Researcher: The target is the periplasmic heavy metal sensor from Sulfuricurvum: MKWTAIFITVLCLSGINPASADDDHRFPMDLHDLGLTKQQHRSVEEAMKEYQYSYRRFHHKSEKIQEEINALFLNSPFDSDAFRSKSLERERGSIEIQTRLFERIHAILTPEQKRRFVRHLEEWDSE

The starting nanobody, numbered sequentially, is: EVQLVESGGGLVQAGGSLRLSCVASGITIKGNSMAWYRQPPGNERDWVATIMNFLIIYADSVKGRFTVSRDNAKNTLYLQMNSLEPEDTATYYCWDFDNDIWGQGTLVTVSS

Folding the sequences together gives this model.
Amino acid sequence: MKWTAIFITVLCLSGINPASADDDHRFPMDLHDLGLTKQQHRSVEEAMKEYQYSYRRFHHKSEKIQEEINALFLNSPFDSDAFRSKSLERERGSIEIQTRLFERIHAILTPEQKRRFVRHLEEWDSE
Amino acid sequence: EVQLVESGGGLVQAGGSLRLSCVASGITIKGNSMAWYRQPPGNERDWVATIMNFLIIYADSVKGRFTVSRDNAKNTLYLQMNSLEPEDTATYYCWDFDNDIWGQGTLVTVSS
């Protein structure tokens, strides 16, 4: 059983305008829309290759952590501290990989491109 | 059973277009990081594009010609390929990062 695939659905009551959180129509930002130079494109491609390699390596470790989490759920009594600690260990690994990707993207982008990037993220997060 | 199944490949003339589909079953792809890869005959798999929850990134060789999209209602990832070149000839695979699964691939042949 993969706990990372468990989706937590939060019921949102809206009397006026139904929230679109249940039906995600948000469009992801295309990084190329920032007007990347040819050198920036190459640098982004290198960053993506490293990210994908790191993510594959982490997945193998992550499956082992998931097995430990599953074992904790089968035990009695439920050890919530251990369960929380293992769950956080997995999330930390994912966050570190993503942080390294955005550190590299940040180093590639100009100040104006960074502002456009954040603007797109804000539009994506609205609604 | 969890699987990804690609389709939509075939023979097309240079300058043409194709749309590939990657249909997932046994998992929900909404919000997952996913990628398209391709393997030219006799070569290693090359990265084509990645879609994350908030970001799409393309390889330089396909930018402006290829577009990734996702239809969550159909649990399907798409690759729209325009202005195809013979160098785009490859077997195309989709990959789900979160579940670390690959499809079996669909062959695209672009003739000059």

Modeller: All structures and binding effects here are computed predictions, not measurements.

Researcher: Would I to L at both binder positions 51 and 57 compromise its hold?

Modeller: Yes, the predicted hold weakens. I51 rests on target P28, and I57 against target L31, V44 and M48. The variant has no reliable pose. Leucine is similarly hydrophobic but branches differently, so shape may matter at either site.

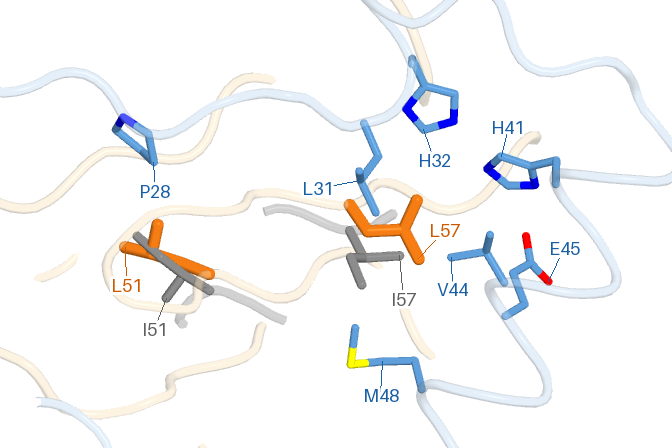
I to L at positions 51 and 57, with old side chains gray, new ones orange and target residues, including P28, L31 and M48, blue. These views use one predicted model apiece and draw its polar contacts as dashes; some don't hold up in repeat predictions, and the text doesn't count them.

Researcher: Is S to T at position 33, with Y to R at position 58, neutral for binding?

Modeller: No, it is predicted to help, and becomes the incumbent. Either residue at 33 only grazes target Y51. Y58 lies against target D30 and H32; R58 keeps the backbone hydrogen bond to H32 and forms a salt bridge with D30. That charge pairing plausibly helps, though neither mutation is tested alone.

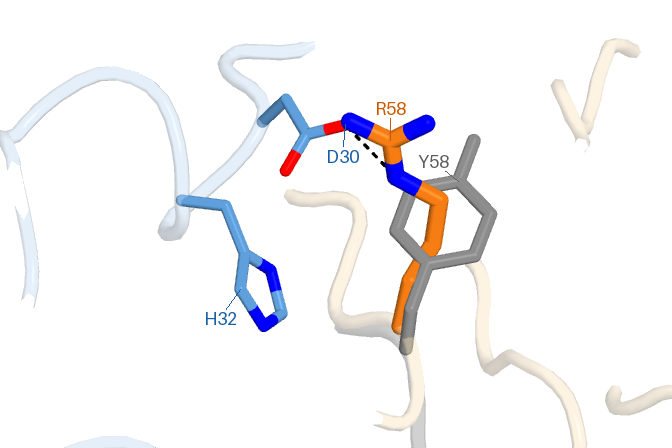
Y to R at position 58, beside target D30 and H32.

Researcher: What is expected from M to F at position 52 with I to Y at position 56?

Modeller: Binding is likely much poorer than the incumbent's. M52 contacts target Y51 and L101, while I56 pairs its backbone with target M29 and L31. Two added rings might crowd this loop, but without a dependable pose the cause stays open.

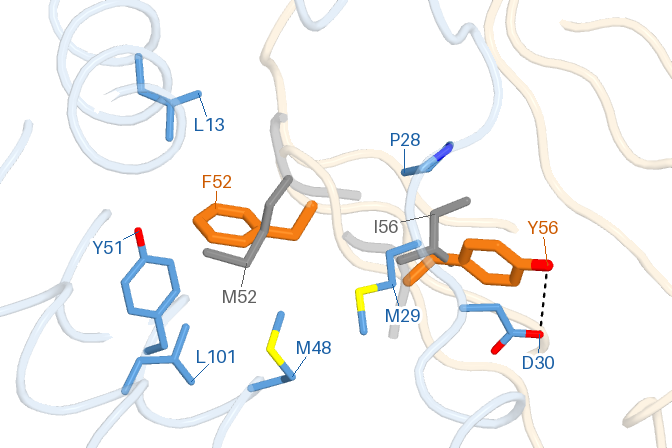
M to F at position 52 and I to Y at position 56, near target P28, Y51 and L101.

Researcher: So if I pair M to F at position 52 with L to F at position 55, does binding go down?

Modeller: Yes, predicted binding drops. F52 adds target M48 to its contacts, and F55 keeps leucine's target partners M29, L31, F102 and F117. Binder K63 loses its hydrogen bond to target H41, but binder R58 gains one, so the contacts don't readily explain the drop.

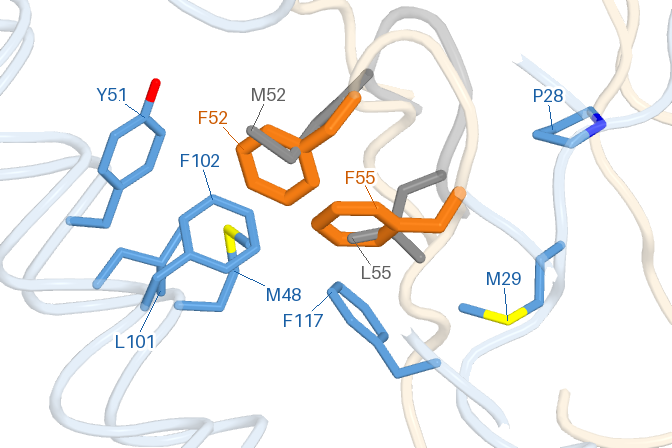
M to F at position 52 and L to F at position 55, among target M48, Y51, F102 and F117.

Researcher: Would I to R at position 51 with L to Q at position 55 loosen the hold?

Modeller: Yes, severely in the prediction, leaving no trustworthy pose. I51 covers target P28, and L55 sits among target M29, L31, F102 and F117. Burying charged or polar groups against such oily surfaces is probably costly.

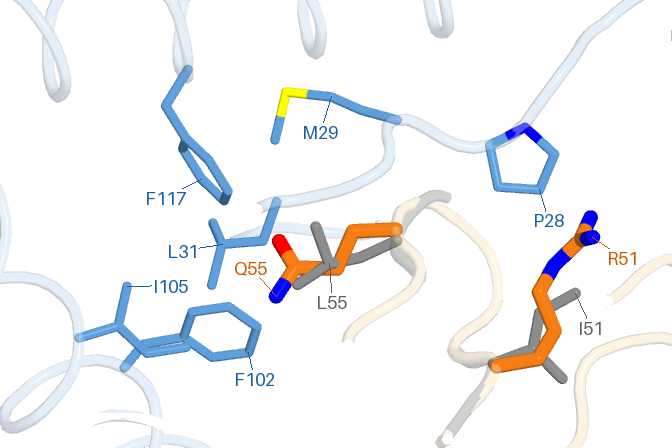
I to R at position 51 and L to Q at position 55, overlaid on the earlier pose near target P28 and F102.

Researcher: Is L to N at position 55 with A to L at position 59 a neutral change?

Modeller: No, it is predicted to be very detrimental, and the binder cannot be placed reliably. Asparagine may suit L55's hydrophobic pocket poorly. A59 only brushes target E45, and there may be little room for leucine.

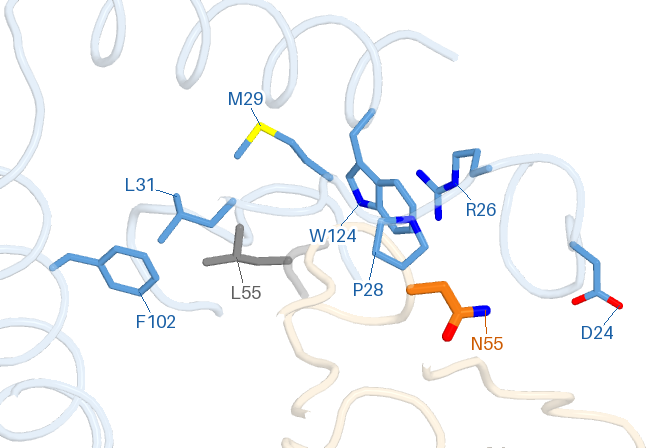
L to N at position 55, overlaid on the earlier pose near target M29, L31 and F102.

Researcher: How should T to S at position 50 with A to L at position 59 compare with the incumbent?

Modeller: Predicted binding is far worse, with no settled pose. T50 touches target M48, and serine lacks its methyl group. L59, near target E45, now features in two large losses, which makes it suspect without isolating it.

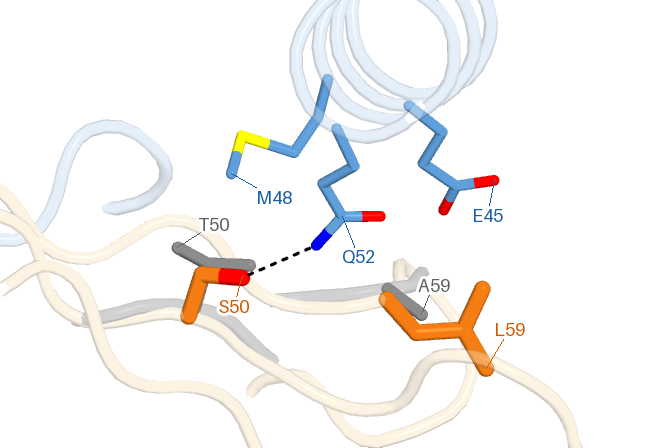
T to S at position 50 and A to L at position 59, near target E45, M48 and Q52.

Researcher: If I introduce L to F at position 55 and I to Y at position 56, does binding fall?

Modeller: No, predicted binding rises, making this the incumbent. F55 keeps target M29, L31, F102 and F117 around it. Y56 retains the backbone pairing and adds packing on target M29 to that on P28 and D30. The pose shifts, and binder S69 gains a hydrogen bond to target H25. The rings may fill this surface more completely.

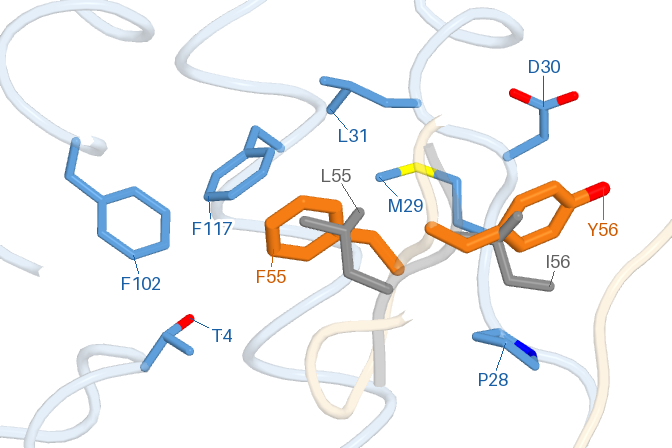
L to F at position 55 and I to Y at position 56, against target P28, M29, D30 and F102.

Researcher: Would D to E at position 98 with N to D at position 99 compromise the hold?

Modeller: Unlikely; the modelled hold is about the same, so the incumbent stays. Position 98 trades a backbone hydrogen bond to target H59 for a hydrogen bond to target Y55, perhaps an even exchange. Position 99 skims H59 either way.

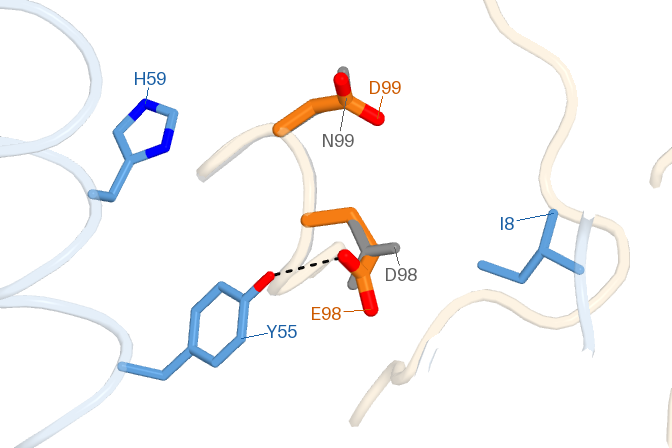
D to E at position 98 and N to D at position 99, near target Y55 and H59.

Researcher: Is N to P at position 53 with F to L at position 55 neutral?

Modeller: No, it is computed to be detrimental. P53 still hydrogen-bonds to target W124, now through backbone. In a shifted pose, L55 keeps target L31 but loses M29, F102 and F117. An underfilled pocket could be responsible, as could proline's constraint on the loop.

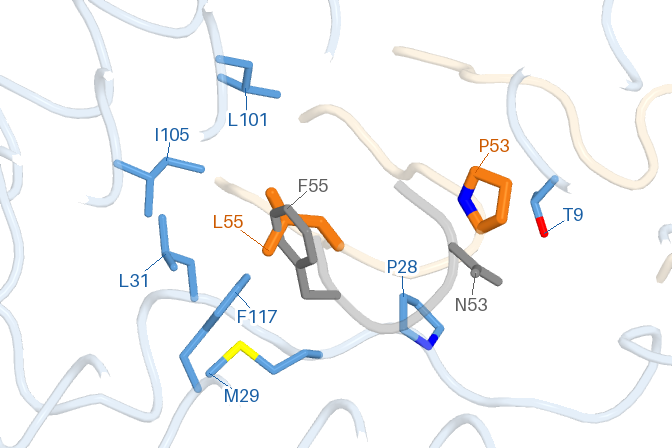
N to P at position 53 and F to L at position 55, near target M29, L31 and F117.

Researcher: Give me the expected outcome of F to L at position 55 with R to Y at position 58.

Modeller: Binding is expected to be greatly impaired, and no credible pose emerges. Both mutations restore starting residues, removing F55's ring from the hydrophobic pocket and R58's salt bridge to target D30. Either loss could matter.

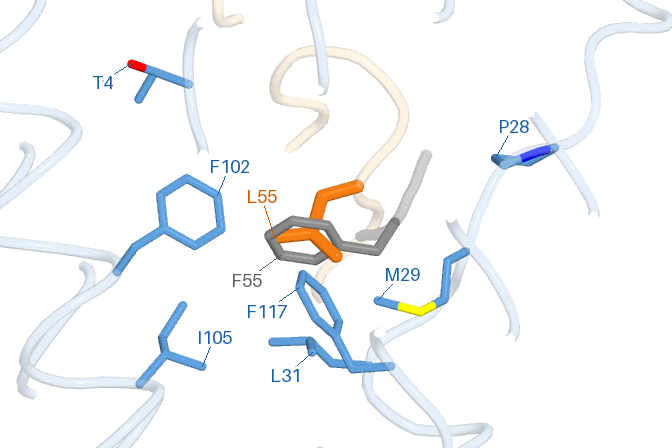
F to L at position 55, among target M29, L31, F102 and F117.

Researcher: With K to G at position 30 and I to S at position 57, does binding go down?

Modeller: Yes, predicted binding drops sharply, and the pose is unresolved. Binder K30 has no steady target contact, whereas I57 nestles against target L31, V44 and M48. Small, polar serine probably leaves that patch uncovered, though glycine could also loosen its own loop.

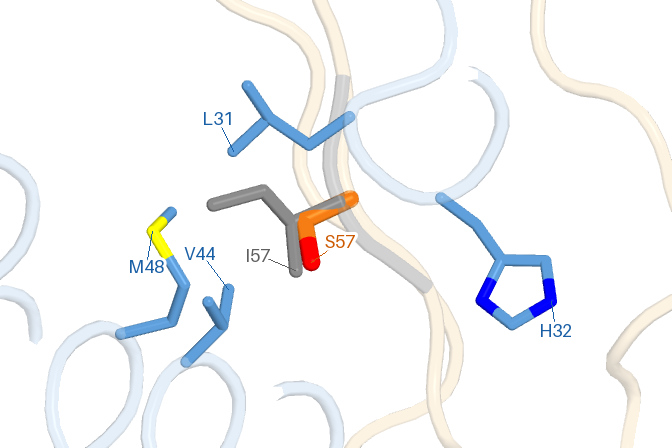
I to S at position 57, beside target L31, V44 and M48.

Researcher: Would Y to I at position 56 with R to Y at position 58 weaken the hold?

Modeller: Yes, the predicted hold is far weaker. I56 keeps its backbone pairing and target P28, but stops packing against M29 and D30. Y58 still touches target D30 and H32, without the salt bridge, and the pose moves. Backbone pairing alone seems insufficient here.

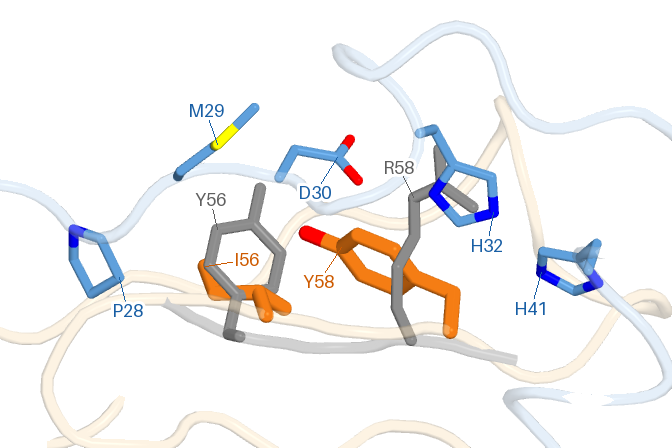
Y to I at position 56 and R to Y at position 58, along target P28, M29, D30 and H32.

Researcher: Is I to H at position 51 with R to L at position 58 neutral for binding?

Modeller: No, the predicted harm is large. H51 still meets target P28, but L58 loses the salt bridge and packing at target D30 and H32. As the pose shifts, binder I57 leaves target M48. This again suggests the positive charge matters, although histidine may share the blame.

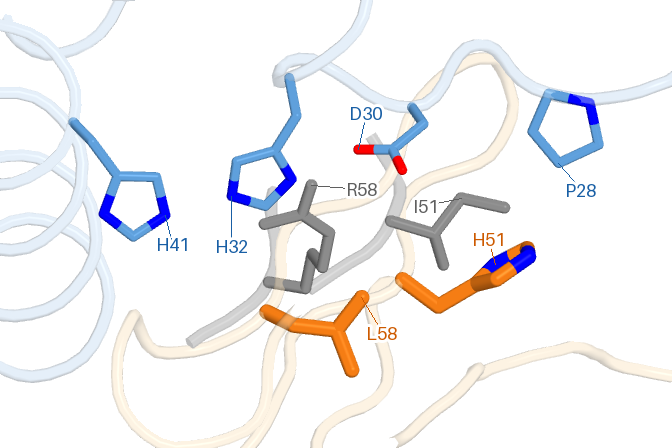
I to H at position 51 and R to L at position 58, near target P28, D30 and H32.

Researcher: What is the outlook for N to I at position 53 with F to V at position 54?

Modeller: Modelled binding falls far below the incumbent's. I53 replaces a hydrogen bond to target W124 with packing on W124 and T9. F54 lies against target F117, H120, L121 and W124; valine loses packing on the first two and picks up I6 in a shifted pose. It may be too small to span that patch.

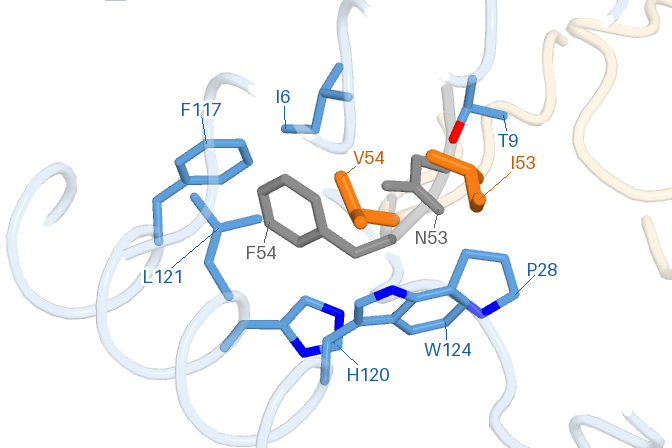
N to I at position 53 and F to V at position 54, near target F117, H120, L121 and W124.

Researcher: So with M to L at position 52 and Y to T at position 56, does binding drop?

Modeller: Yes, steeply in the prediction. M52 reaches target M48, Y51, L101 and F102, while L52 reaches only Y51. T56 gains a hydrogen bond to target D30 but gives up packing on M29 and D30, and the pose shifts. The new bond probably cannot repay the lost burial.

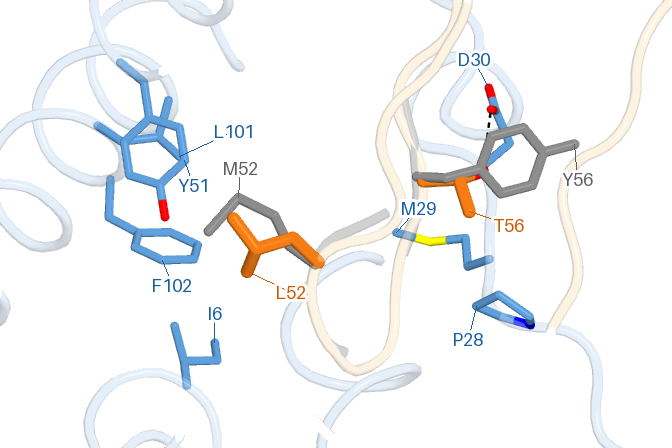
M to L at position 52 and Y to T at position 56, near target D30, Y51 and L101.

Researcher: Would N to I at position 53 with F to M at position 55 compromise the hold?

Modeller: Yes, a large loss is predicted, with no convincing pose. Isoleucine's side chain cannot replace N53's hydrogen bond to target W124, and flexible methionine may fit beside target F102 and F117 less snugly than a ring.

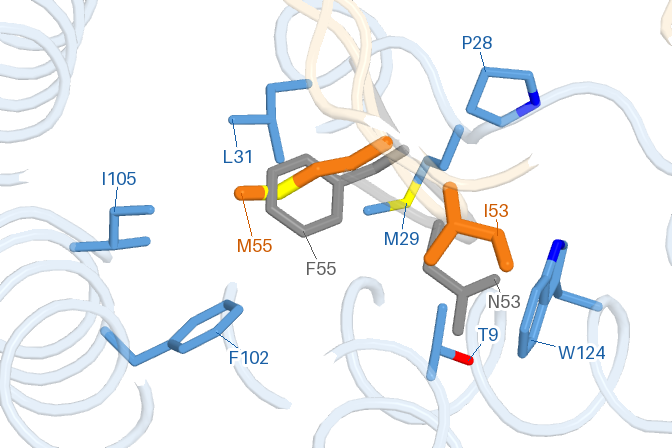
N to I at position 53 and F to M at position 55, near target M29, F102 and W124.

Researcher: Is W to Y at position 95 with F to I at position 97 a neutral change?

Modeller: No, it is predicted to hurt. W95 leans on target R56, which Y95 scarcely reaches. I97 keeps target Q52 and Y55 but loses F97's contact with Y51. The smaller side chains seem to cover this helix less well.

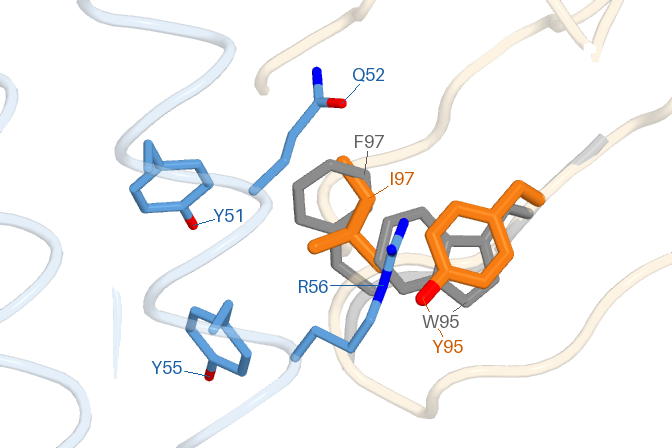
W to Y at position 95 and F to I at position 97, facing target Y51, Q52, Y55 and R56.

Researcher: What is expected from M to F at position 52 with D to M at position 100?

Modeller: Predicted binding improves, giving a new incumbent. F52 keeps target M48, Y51 and L101 but loses F102. M100 gives up aspartate's salt bridge with target R56 and lies across Y55, F58 and H59, an aromatic surface that plausibly suits methionine. F52 also appears in two losing trials, so its value may depend on context, and neither mutation is isolated.

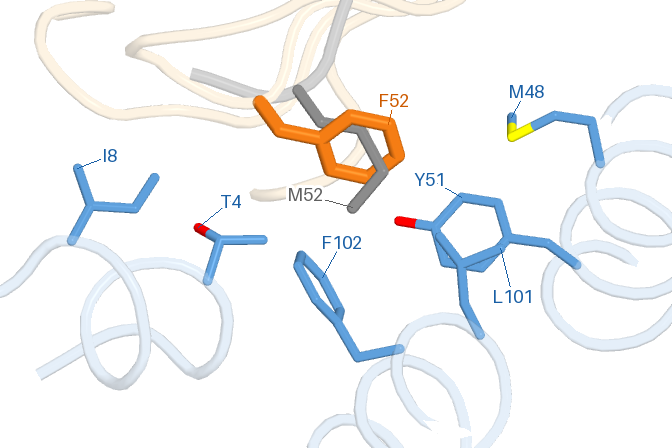
M to F at position 52, beside target M48, Y51 and L101.

Researcher: Which design is best overall?

Modeller: This incumbent, predicted to bind far better than the start. It carries T33, F52, F55, Y56, R58 and M100: EVQLVESGGGLVQAGGSLRLSCVASGITIKGNTMAWYRQPPGNERDWVATIFNFFYIRADSVKGRFTVSRDNAKNTLYLQMNSLEPEDTATYYCWDFDNMIWGQGTLVTVSS

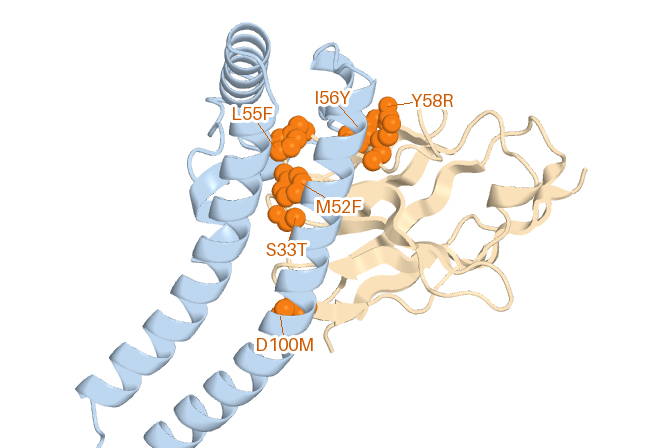
The final complex, with the target pale blue, the binder pale orange and side chains changed from the start as orange spheres.

Researcher: What does this target want from a binder?

Modeller: The predictions favor an interface centered on CDR2, the second binding loop, whose backbone at positions 54 and 56 pairs with the target loop at M29 and L31. Around that, they favor aromatics: binder F54 against target F117 and W124, F55 in the pocket by target F102, and Y56 over target P28 to D30. Binder I51 and I57 supply branched hydrophobic packing, position 52 takes methionine or phenylalanine depending on context, and R58 offers a positive charge to target D30. In CDR3, binder F97 and M100 cover the target's aromatic helix face, while framework residues 69 to 73 meet target D23 to F27.

The predictions disfavor variants with polar residues at binder positions 51, 55 or 57, smaller replacements for the interface rings, no positive charge at 58, or leucine at 59. Because mutations come in pairs, these preferences are inferences, best judged in combination.